Target, an acyl carrier protein from Myxococcota: MNREQIYNDVRTMMTETFELEPERVTLEARLYEDLELDSIDALDMVVKLQELIHRRVEERELRALRTVSDVVEMVAGTFARPAE

Starting antibody Fv, heavy and light variable domains: VH: QVQLPESGPRLVKPSETLSLTCSVSGESISASRNLWTWIRQHPGKGLEWIGNILYVGLPFYSPSLKTRLTISIDTSKNQFYLRLNSATAADTAVYYCARAQVSYRPGGPRLIRMDVWGQGTTVTVSS VL: DIVMTQSPLSLPVTPGEPASISCRSSQSLLSRNGKNYLDWYLQKPGQSPQLLIYLGSNLASGVPDRFSGSGSGTYFTLKISRVEAEDVGVYYCMQHRGLHYTFGQGTKVEIK

Modelled complex:
Amino acid sequence: MNREQIYNDVRTMMTETFELEPERVTLEARLYEDLELDSIDALDMVVKLQELIHRRVEERELRALRTVSDVVEMVAGTFARPAE
Amino acid sequence: QVQLPESGPRLVKPSETLSLTCSVSGESISASRNLWTWIRQHPGKGLEWIGNILYVGLPFYSPSLKTRLTISIDTSKNQFYLRLNSATAADTAVYYCARAQVSYRPGGPRLIRMDVWGQGTTVTVSS
Amino acid sequence: DIVMTQSPLSLPVTPGEPASISCRSSQSLLSRNGKNYLDWYLQKPGQSPQLLIYLGSNLASGVPDRFSGSGSGTYFTLKISRVEAEDVGVYYCMQHRGLHYTFGQGTKVEIK
């Protein structure tokens, strides 16, 4: 999967899960300050991310997630292609 | 059943760190549907939410306390913790830990229930 | 933060009579799915708080049906149709719509 596909998938997940207008879910949008996700939303995001990447998300990874772009990069790291 | 005893020093000197432990028994603290919560009640006053923490270690803090506050979790000990730096007399309160049980379904209502509370521990900040 | 304001702060009651407590929020608590993220708690003397009503109007398990909640948006009401002696204590509204949860100041209900 390329990053554009991953971004579209992440945006779809966020709009459906958190009742967000799709146009608010930009790569630059800050998860807590702009999208206003609270602790309940964060808990659900952790569950959904773990389902998507098929592993546990570590505390340091969660703390590094500040923007939608950060979420896309974390997912992309799981599906990165080794052929370069 | 599920119990949440609070423990820690009951007297804290000004400028020192207020430090409390909530020991969870009767269920695993790693349950993914819970927010492990600290709440306090000042003498003769109402309830104040301090913050909570997800089982994976991500905390959320009250803005008024955020700069002095650390909430942490140790899943191996089945415990979560409150640290409040630079204590003042204004931090004198009864401190409760609580389980906030969350039910969340896509497209459904978001439900949060603080249905299990500790007995509360009084912390006095005084010289 | 969303400020929660309760009225009255003290409510003396006579057993068998109705009682009503209001709660106002500084911002709407109504979500896009039509639910109000407003709960009511009772703290009886010497006890930890207990949940009475969730999402504005739903009775928690084990709560008698003399309790009811209503309201939407920024104004909410808890009603007790016939007050009983065990209903004394401090009633709190709490919001969980915002990033940080906040309680009202509490309404002390006591037998006069």

The site on the target centres on a helical stretch from Ser39 to Val46, where the hydrophobic Ile40, Ala42 and Leu43 mix with the acidic Asp41 and Asp44. Around it lie Phe18, Glu59, Leu62 and Arg63 in helices, and Leu20, Tyr32 and Leu35 to Asp38 in loops. Numbering runs sequentially along each chain, with no antibody scheme. All structures and outcomes here are predictions, with no measured affinities behind them. Each candidate is made from and compared with the parent sequence, the best design so far. At the outset, the model cannot place the antibody on the target with confidence.

The first candidate is heavy Gly57Lys, which puts a long, positive side chain into CDR-H2, where the glycine has no assignable contacts. It ranks about the same and is not kept. The pose remains uncertain, so there is no structural explanation.

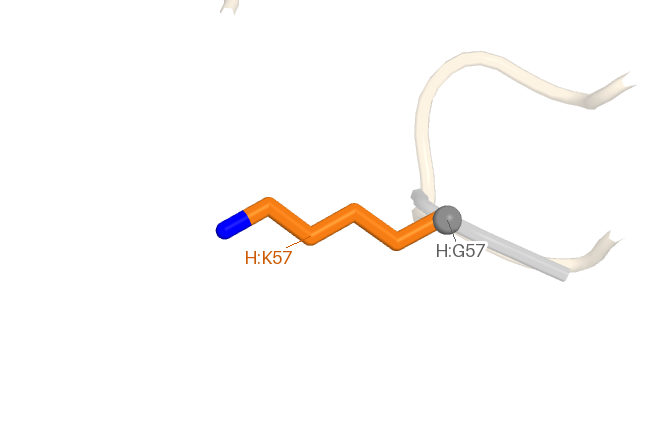
Heavy Gly57Lys, with the old side chain gray and the new one orange; target residues, blue in close-ups, are too distant to be drawn here. Here and below, any dashes link polar atoms that lie close in one sampled model; the discussion ignores those that don't recur across predictions.

Heavy Val56Ile slightly enlarges the neighbouring hydrophobic residue, whose partners are likewise unknown. Predicted binding is essentially unchanged, and valine stays. One extra carbon does not settle the pose.

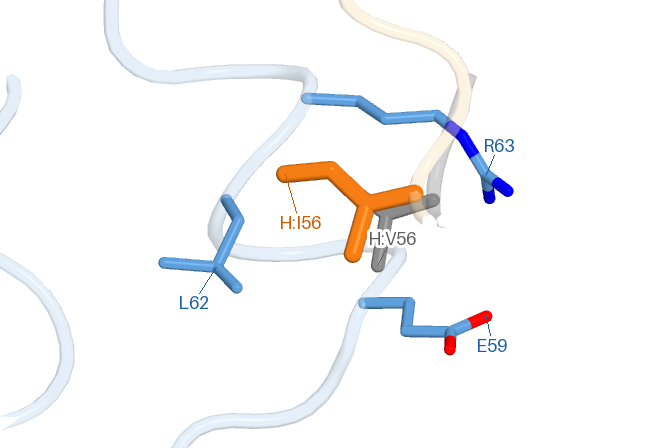
Heavy Val56Ile with target Glu59, Leu62 and Arg63.

Heavy Asn52Gly removes a polar CDR-H2 side chain, again with no reliable contacts to go on. This candidate ranks worse and is dropped. Glycine may loosen the loop, but without a dependable pose that is conjecture.

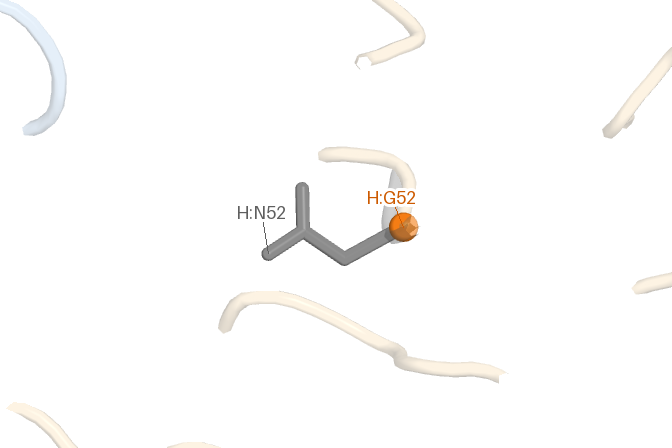
Heavy Asn52Gly, with no target residue near enough to draw.

Light Leu99Gly strips a bulky side chain from CDR-L3, where the leucine has no established partner. The modelled interface improves, and the edit enters the parent sequence. The antibody now has a defined pose, with light Gly99 just grazing target Asp38. A large hydrophobic group may have fitted poorly beside this acidic loop.

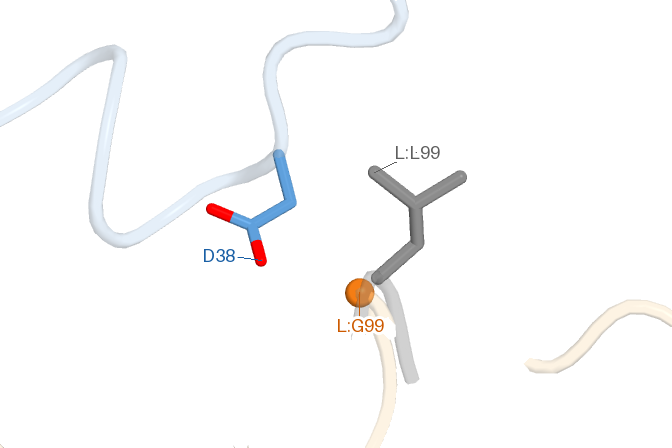
Light Leu99Gly with target Asp38.

Heavy Tyr104Arg replaces a CDR-H3 tyrosine that rests against target Val47. Predicted binding is stronger, and the edit is carried forward. The arginine forms salt bridges with target Asp41 and Asp44, lies against Thr17 and Asp44, and hydrogen-bonds to the Thr17 backbone. Light Tyr37 also comes to rest on target Glu19. A positive group reaching two acids on the helix probably suits this surface better than the aromatic ring does.

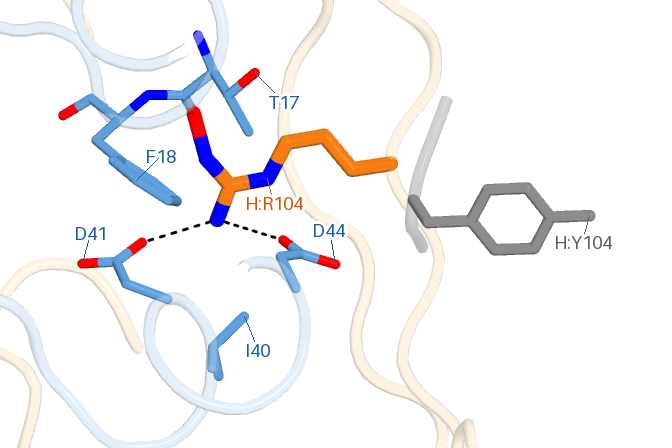
Heavy Tyr104Arg with target Thr17, Phe18, Ile40, Asp41 and Asp44.

Light Gly99Thr puts a small polar side chain where glycine brushes target Asp38. The candidate is level with the parent sequence by the score, so glycine is retained. Threonine makes fuller contact with Asp38, but light Arg97 loses its salt bridge to target Glu19, and the two effects may cancel.

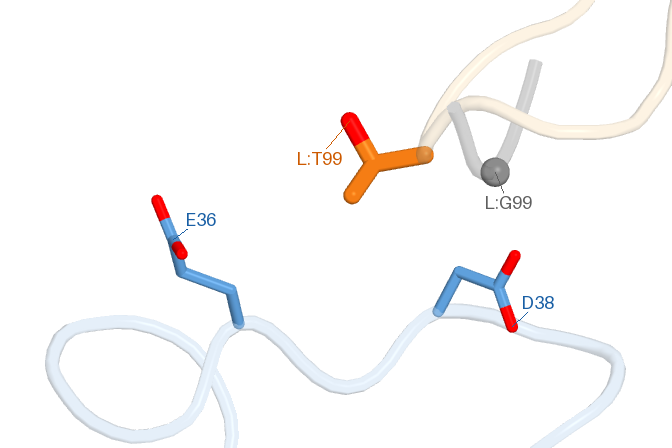
Light Gly99Thr with target Glu36 and Asp38.

Heavy Gly107Arg adds a positive charge at a CDR-H3 position that has no lasting contact with the target. The ranking hardly moves, and the edit is left out. The arginine pairs with target Glu16, while light Tyr37 leaves target Glu19. A salt bridge at the rim, in competition with water, may be worth little.

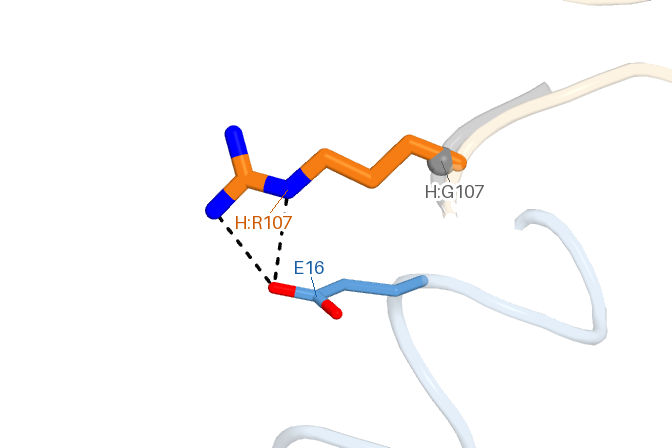
Heavy Gly107Arg with target Glu16.

Heavy Ser32Leu enlarges a CDR-H1 serine that skims target Leu43 and Val47. By the model it is no more likely to bind, and serine stays. The leucine only grazes target Gln50, apparently finding no hydrophobic pocket, and the contact between light Tyr37 and target Glu19 is lost.

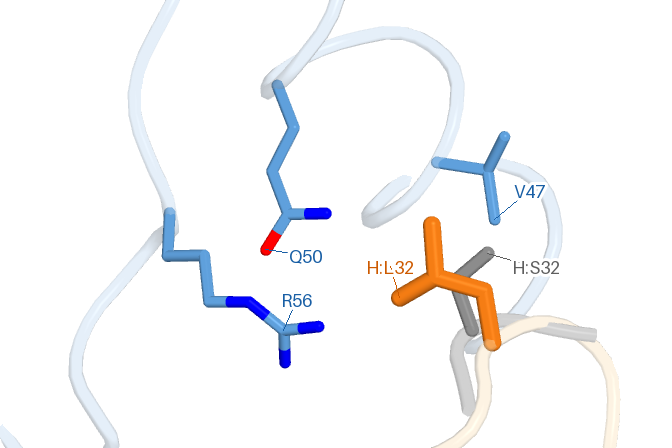
Heavy Ser32Leu with target Val47, Gln50 and Arg56.

Light Ser31Arg changes a CDR-L1 serine in faint contact with target Glu19. Predicted binding holds steady, and the edit is not adopted. The arginine forms a salt bridge to Glu19, but light Arg97 and Tyr37 both lose that residue, and light Arg32 loses its hydrogen bond to the backbone of target Leu20. The new charge seems to replace existing interactions more than add to them.

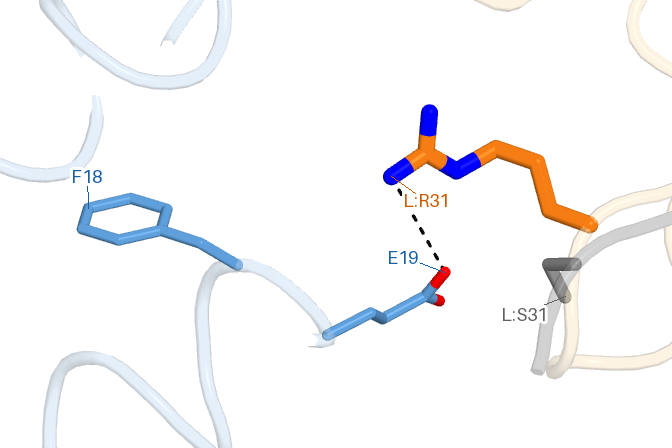
Light Ser31Arg with target Phe18 and Glu19.

Heavy Ser32Ala takes the hydroxyl off the serine that lightly meets target Leu43 and Val47. It ranks alongside the parent sequence, which stands. Alanine makes no persistent contact, and light Tyr37 again leaves target Glu19. With both a larger and a smaller side chain tolerated, this position appears to contribute little.

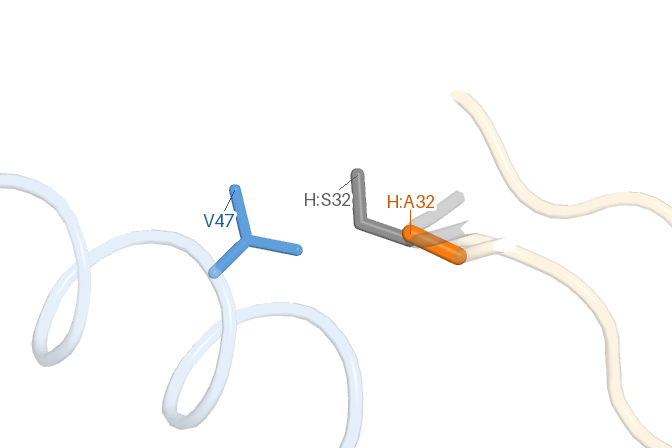
Heavy Ser32Ala with target Val47.

Heavy Ser30Lys lengthens a CDR-H1 residue that has no regular target partner. The modelled interface is neither better nor worse, and serine remains. The lysine just reaches target Arg56, a like charge that offers no salt bridge. Light Arg32 loses its bond to the target Leu20 backbone, and light Tyr37 its contact with target Glu19.

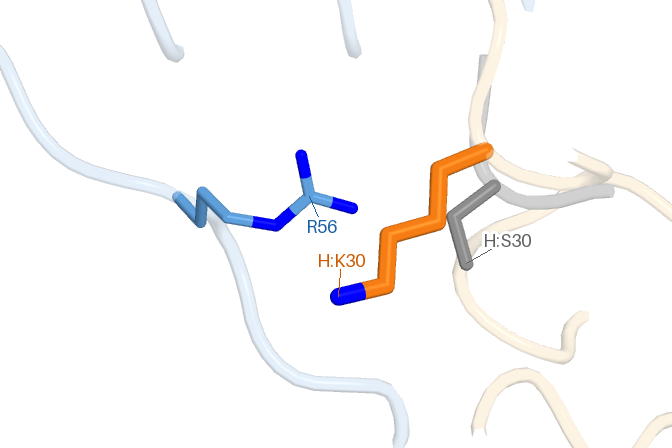
Heavy Ser30Lys with target Arg56.

Light Asn33Lys + Gly56Val + Gly99Thr edits all three light CDRs. Beforehand, Asn33 grazes target Glu19, Gly56 has no stable contact, and Gly99 brushes target Asp38. The combination is superior by the score and becomes the parent sequence. Light Lys33 forms salt bridges with target Asp38 and Asp41, light Thr99 sits against target Tyr32 and Asp38, and light Val56 remains without a partner.

The pose also shifts. Heavy Leu35 gives up its packing against target Ser39, Ile40 and Leu43, while heavy Tyr55, Val56 and Pro59 settle onto target Leu43, Val46 and Arg63, respectively. The new charge pairing and CDR-H2 packing plausibly explain the gain. No single edit can be credited, and light Gly99Thr alone makes no clear difference.

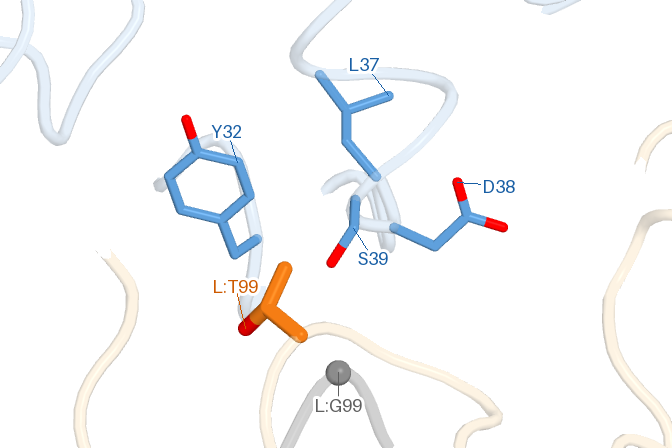
Light Gly99Thr with target Tyr32, Leu37, Asp38 and Ser39.

Heavy Arg110His alters a CDR-H3 arginine that lies on target Ile40 and forms a salt bridge with Asp44. Predicted binding is about the same, and arginine is kept. Histidine holds the Ile40 contact but not the bridge, and light Arg32 loses a hydrogen bond to the backbone of target Phe18. Heavy Arg104, no longer paired with target Asp44 in the parent sequence, takes it up again, which may compensate.

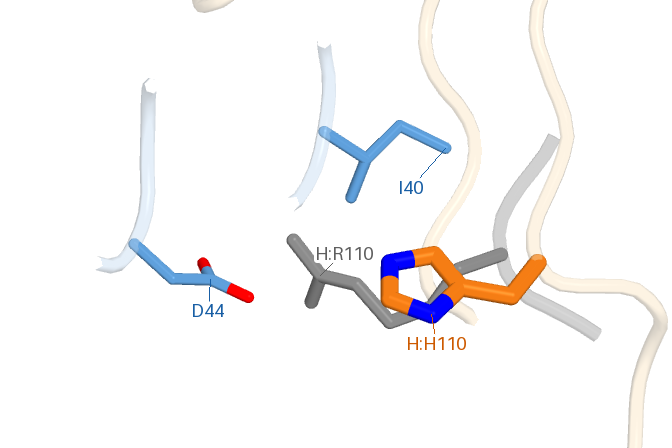
Heavy Arg110His with target Ile40 and Asp44.

In heavy Val102Ile + light Tyr37Lys + light Leu59Arg, the old CDR-H3 valine presses on target Ile40, while the CDR-L1 tyrosine and CDR-L2 leucine have no sustained contacts in this pose. The candidate ranks better, and all three edits are carried forward. Heavy Ile102 still covers target Ile40, light Lys37 gains a salt bridge to target Asp38, and light Arg59 has no steady partner. Fuller hydrophobic packing and more positive charge facing an acidic target could both help, but their effects are not separated.

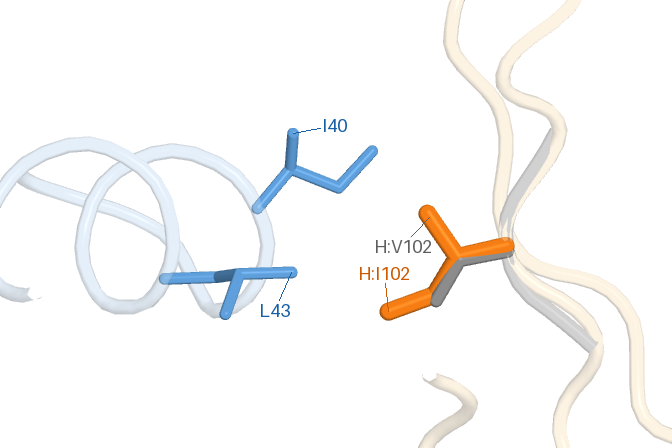
Heavy Val102Ile with target Ile40 and Leu43.

Heavy Gln101His + heavy Arg110His + light Lys35Gln changes CDR-H3 and CDR-L1. Of the old residues, only the arginine engages the target, at Ile40 and Asp44. The result is a tie, and the parent sequence stands. Heavy His110 keeps only Ile40, heavy Arg104 again picks up Asp44, and the other two new residues find no partner. Light Lys37 loses target Asp38, which suggests that this bridge is dispensable.

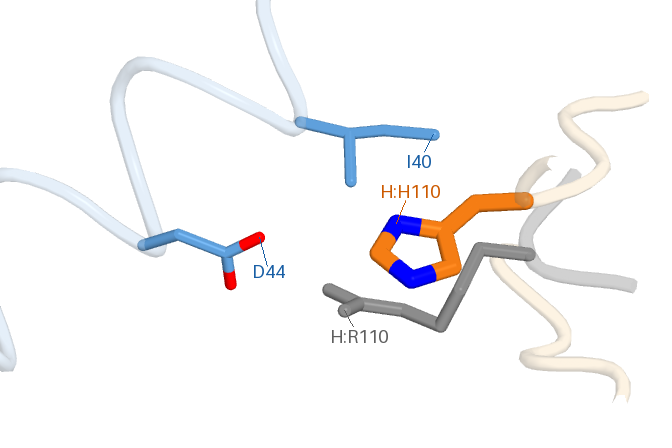
Heavy Arg110His beside target Ile40 and Asp44.

Heavy Leu58Val + light Thr99Met + light Tyr101Gln replaces a CDR-H2 leucine lying on target Leu62, the CDR-L3 threonine against target Tyr32 and Asp38, and a nearby tyrosine that skims target Ser39. Predicted binding is far weaker, and the candidate is discarded. The model no longer finds a reliable pose. Methionine may crowd the acidic loop, as leucine possibly does in the starting design, but the shorter heavy Val58 or the missing aromatic ring could equally be responsible.

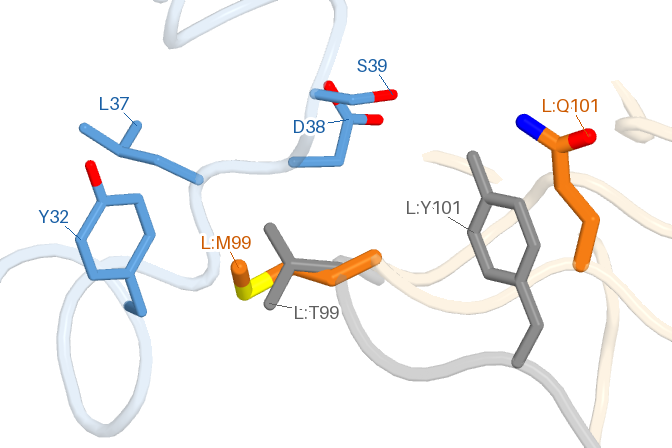
Light Thr99Met + Tyr101Gln with target Tyr32, Leu37, Asp38 and Ser39.

Heavy Leu35Met + Gly108Pro + Arg110His edits a CDR-H1 leucine grazing target Ser39, a CDR-H3 glycine without a partner, and the arginine on target Ile40 and Asp44. The ranking stays much as it is, and none of the edits is kept. Heavy Met35 packs against target Ser39, heavy Pro108 makes no lasting contact, and heavy His110 only brushes target Ile40. Heavy Leu54 loses target Ala42, and light Lys37 its bridge to target Asp38. The contacts do not explain why these losses cost so little.

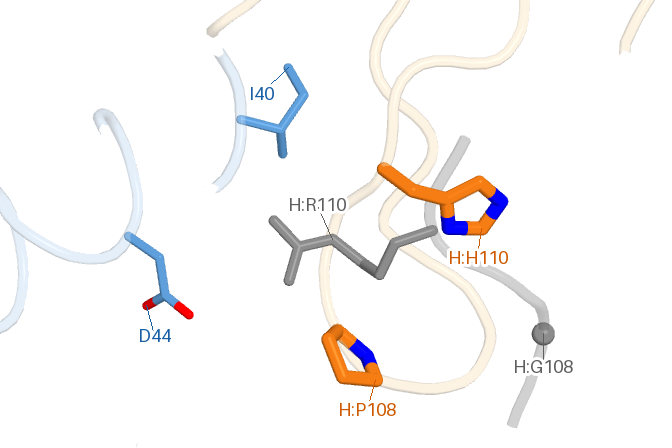
Heavy Arg110His + Gly108Pro with target Ile40 and Asp44.

The best design overall carries heavy Val102Ile + Tyr104Arg and light Asn33Lys + Tyr37Lys + Gly56Val + Leu59Arg + Leu99Thr. It ranks far better than the start, and its interface is predicted with confidence.

Its sequence: VH: QVQLPESGPRLVKPSETLSLTCSVSGESISASRNLWTWIRQHPGKGLEWIGNILYVGLPFYSPSLKTRLTISIDTSKNQFYLRLNSATAADTAVYYCARAQISRRPGGPRLIRMDVWGQGTTVTVSS VL: DIVMTQSPLSLPVTPGEPASISCRSSQSLLSRKGKNKLDWYLQKPGQSPQLLIYLVSNRASGVPDRFSGSGSGTYFTLKISRVEAEDVGVYYCMQHRGTHYTFGQGTKVEIK

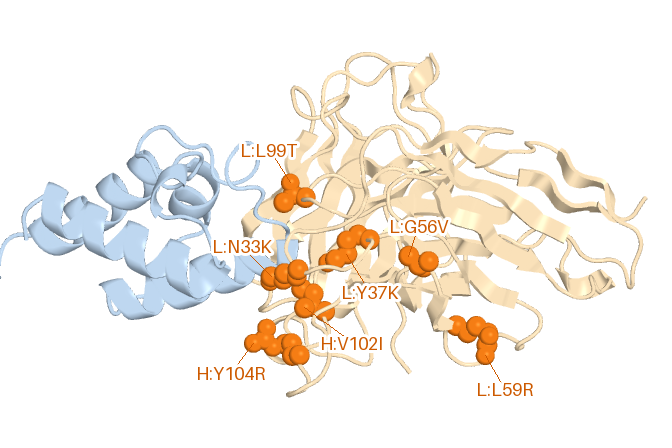
The whole final complex, with the target pale blue, the binder pale orange and side chains that differ from the start as orange spheres.

The predictions favor hydrophobic cover for the target's helices, with positive charge beside it. Heavy Ile102, Arg110 and Ile112 gather around target Ile40. In CDR-H2, the aliphatic and aromatic heavy Leu54, Tyr55, Val56 and Leu58 cover target Ala42, Leu43, Val46 and Leu62, while heavy Phe60 meets target Tyr32, Ser39 and Ala42. Target Arg63 rests on heavy Pro59 and hydrogen-bonds to heavy Tyr61 and the backbone of heavy Ile71.

Basic side chains suit the central acids: light Arg32 and Lys33 pair with target Asp41, light Lys37 with target Asp38, and heavy Arg110 with target Asp44, although the last two bridges appear dispensable. Light Arg32 also bonds to the target backbone at Phe18 and Glu36. Heavy Arg104 helps when introduced but is not among the final contacts. Light position 99, beside target Tyr32 and Asp38, does best with a small residue such as glycine or threonine.

The predictions give no reward for extra salt bridges to target Glu16 or Glu19 that come at the expense of other contacts. They argue against glycine at heavy 52, against a bulky hydrophobic residue at light 99, and against combining one with smaller side chains at heavy 58 and light 101.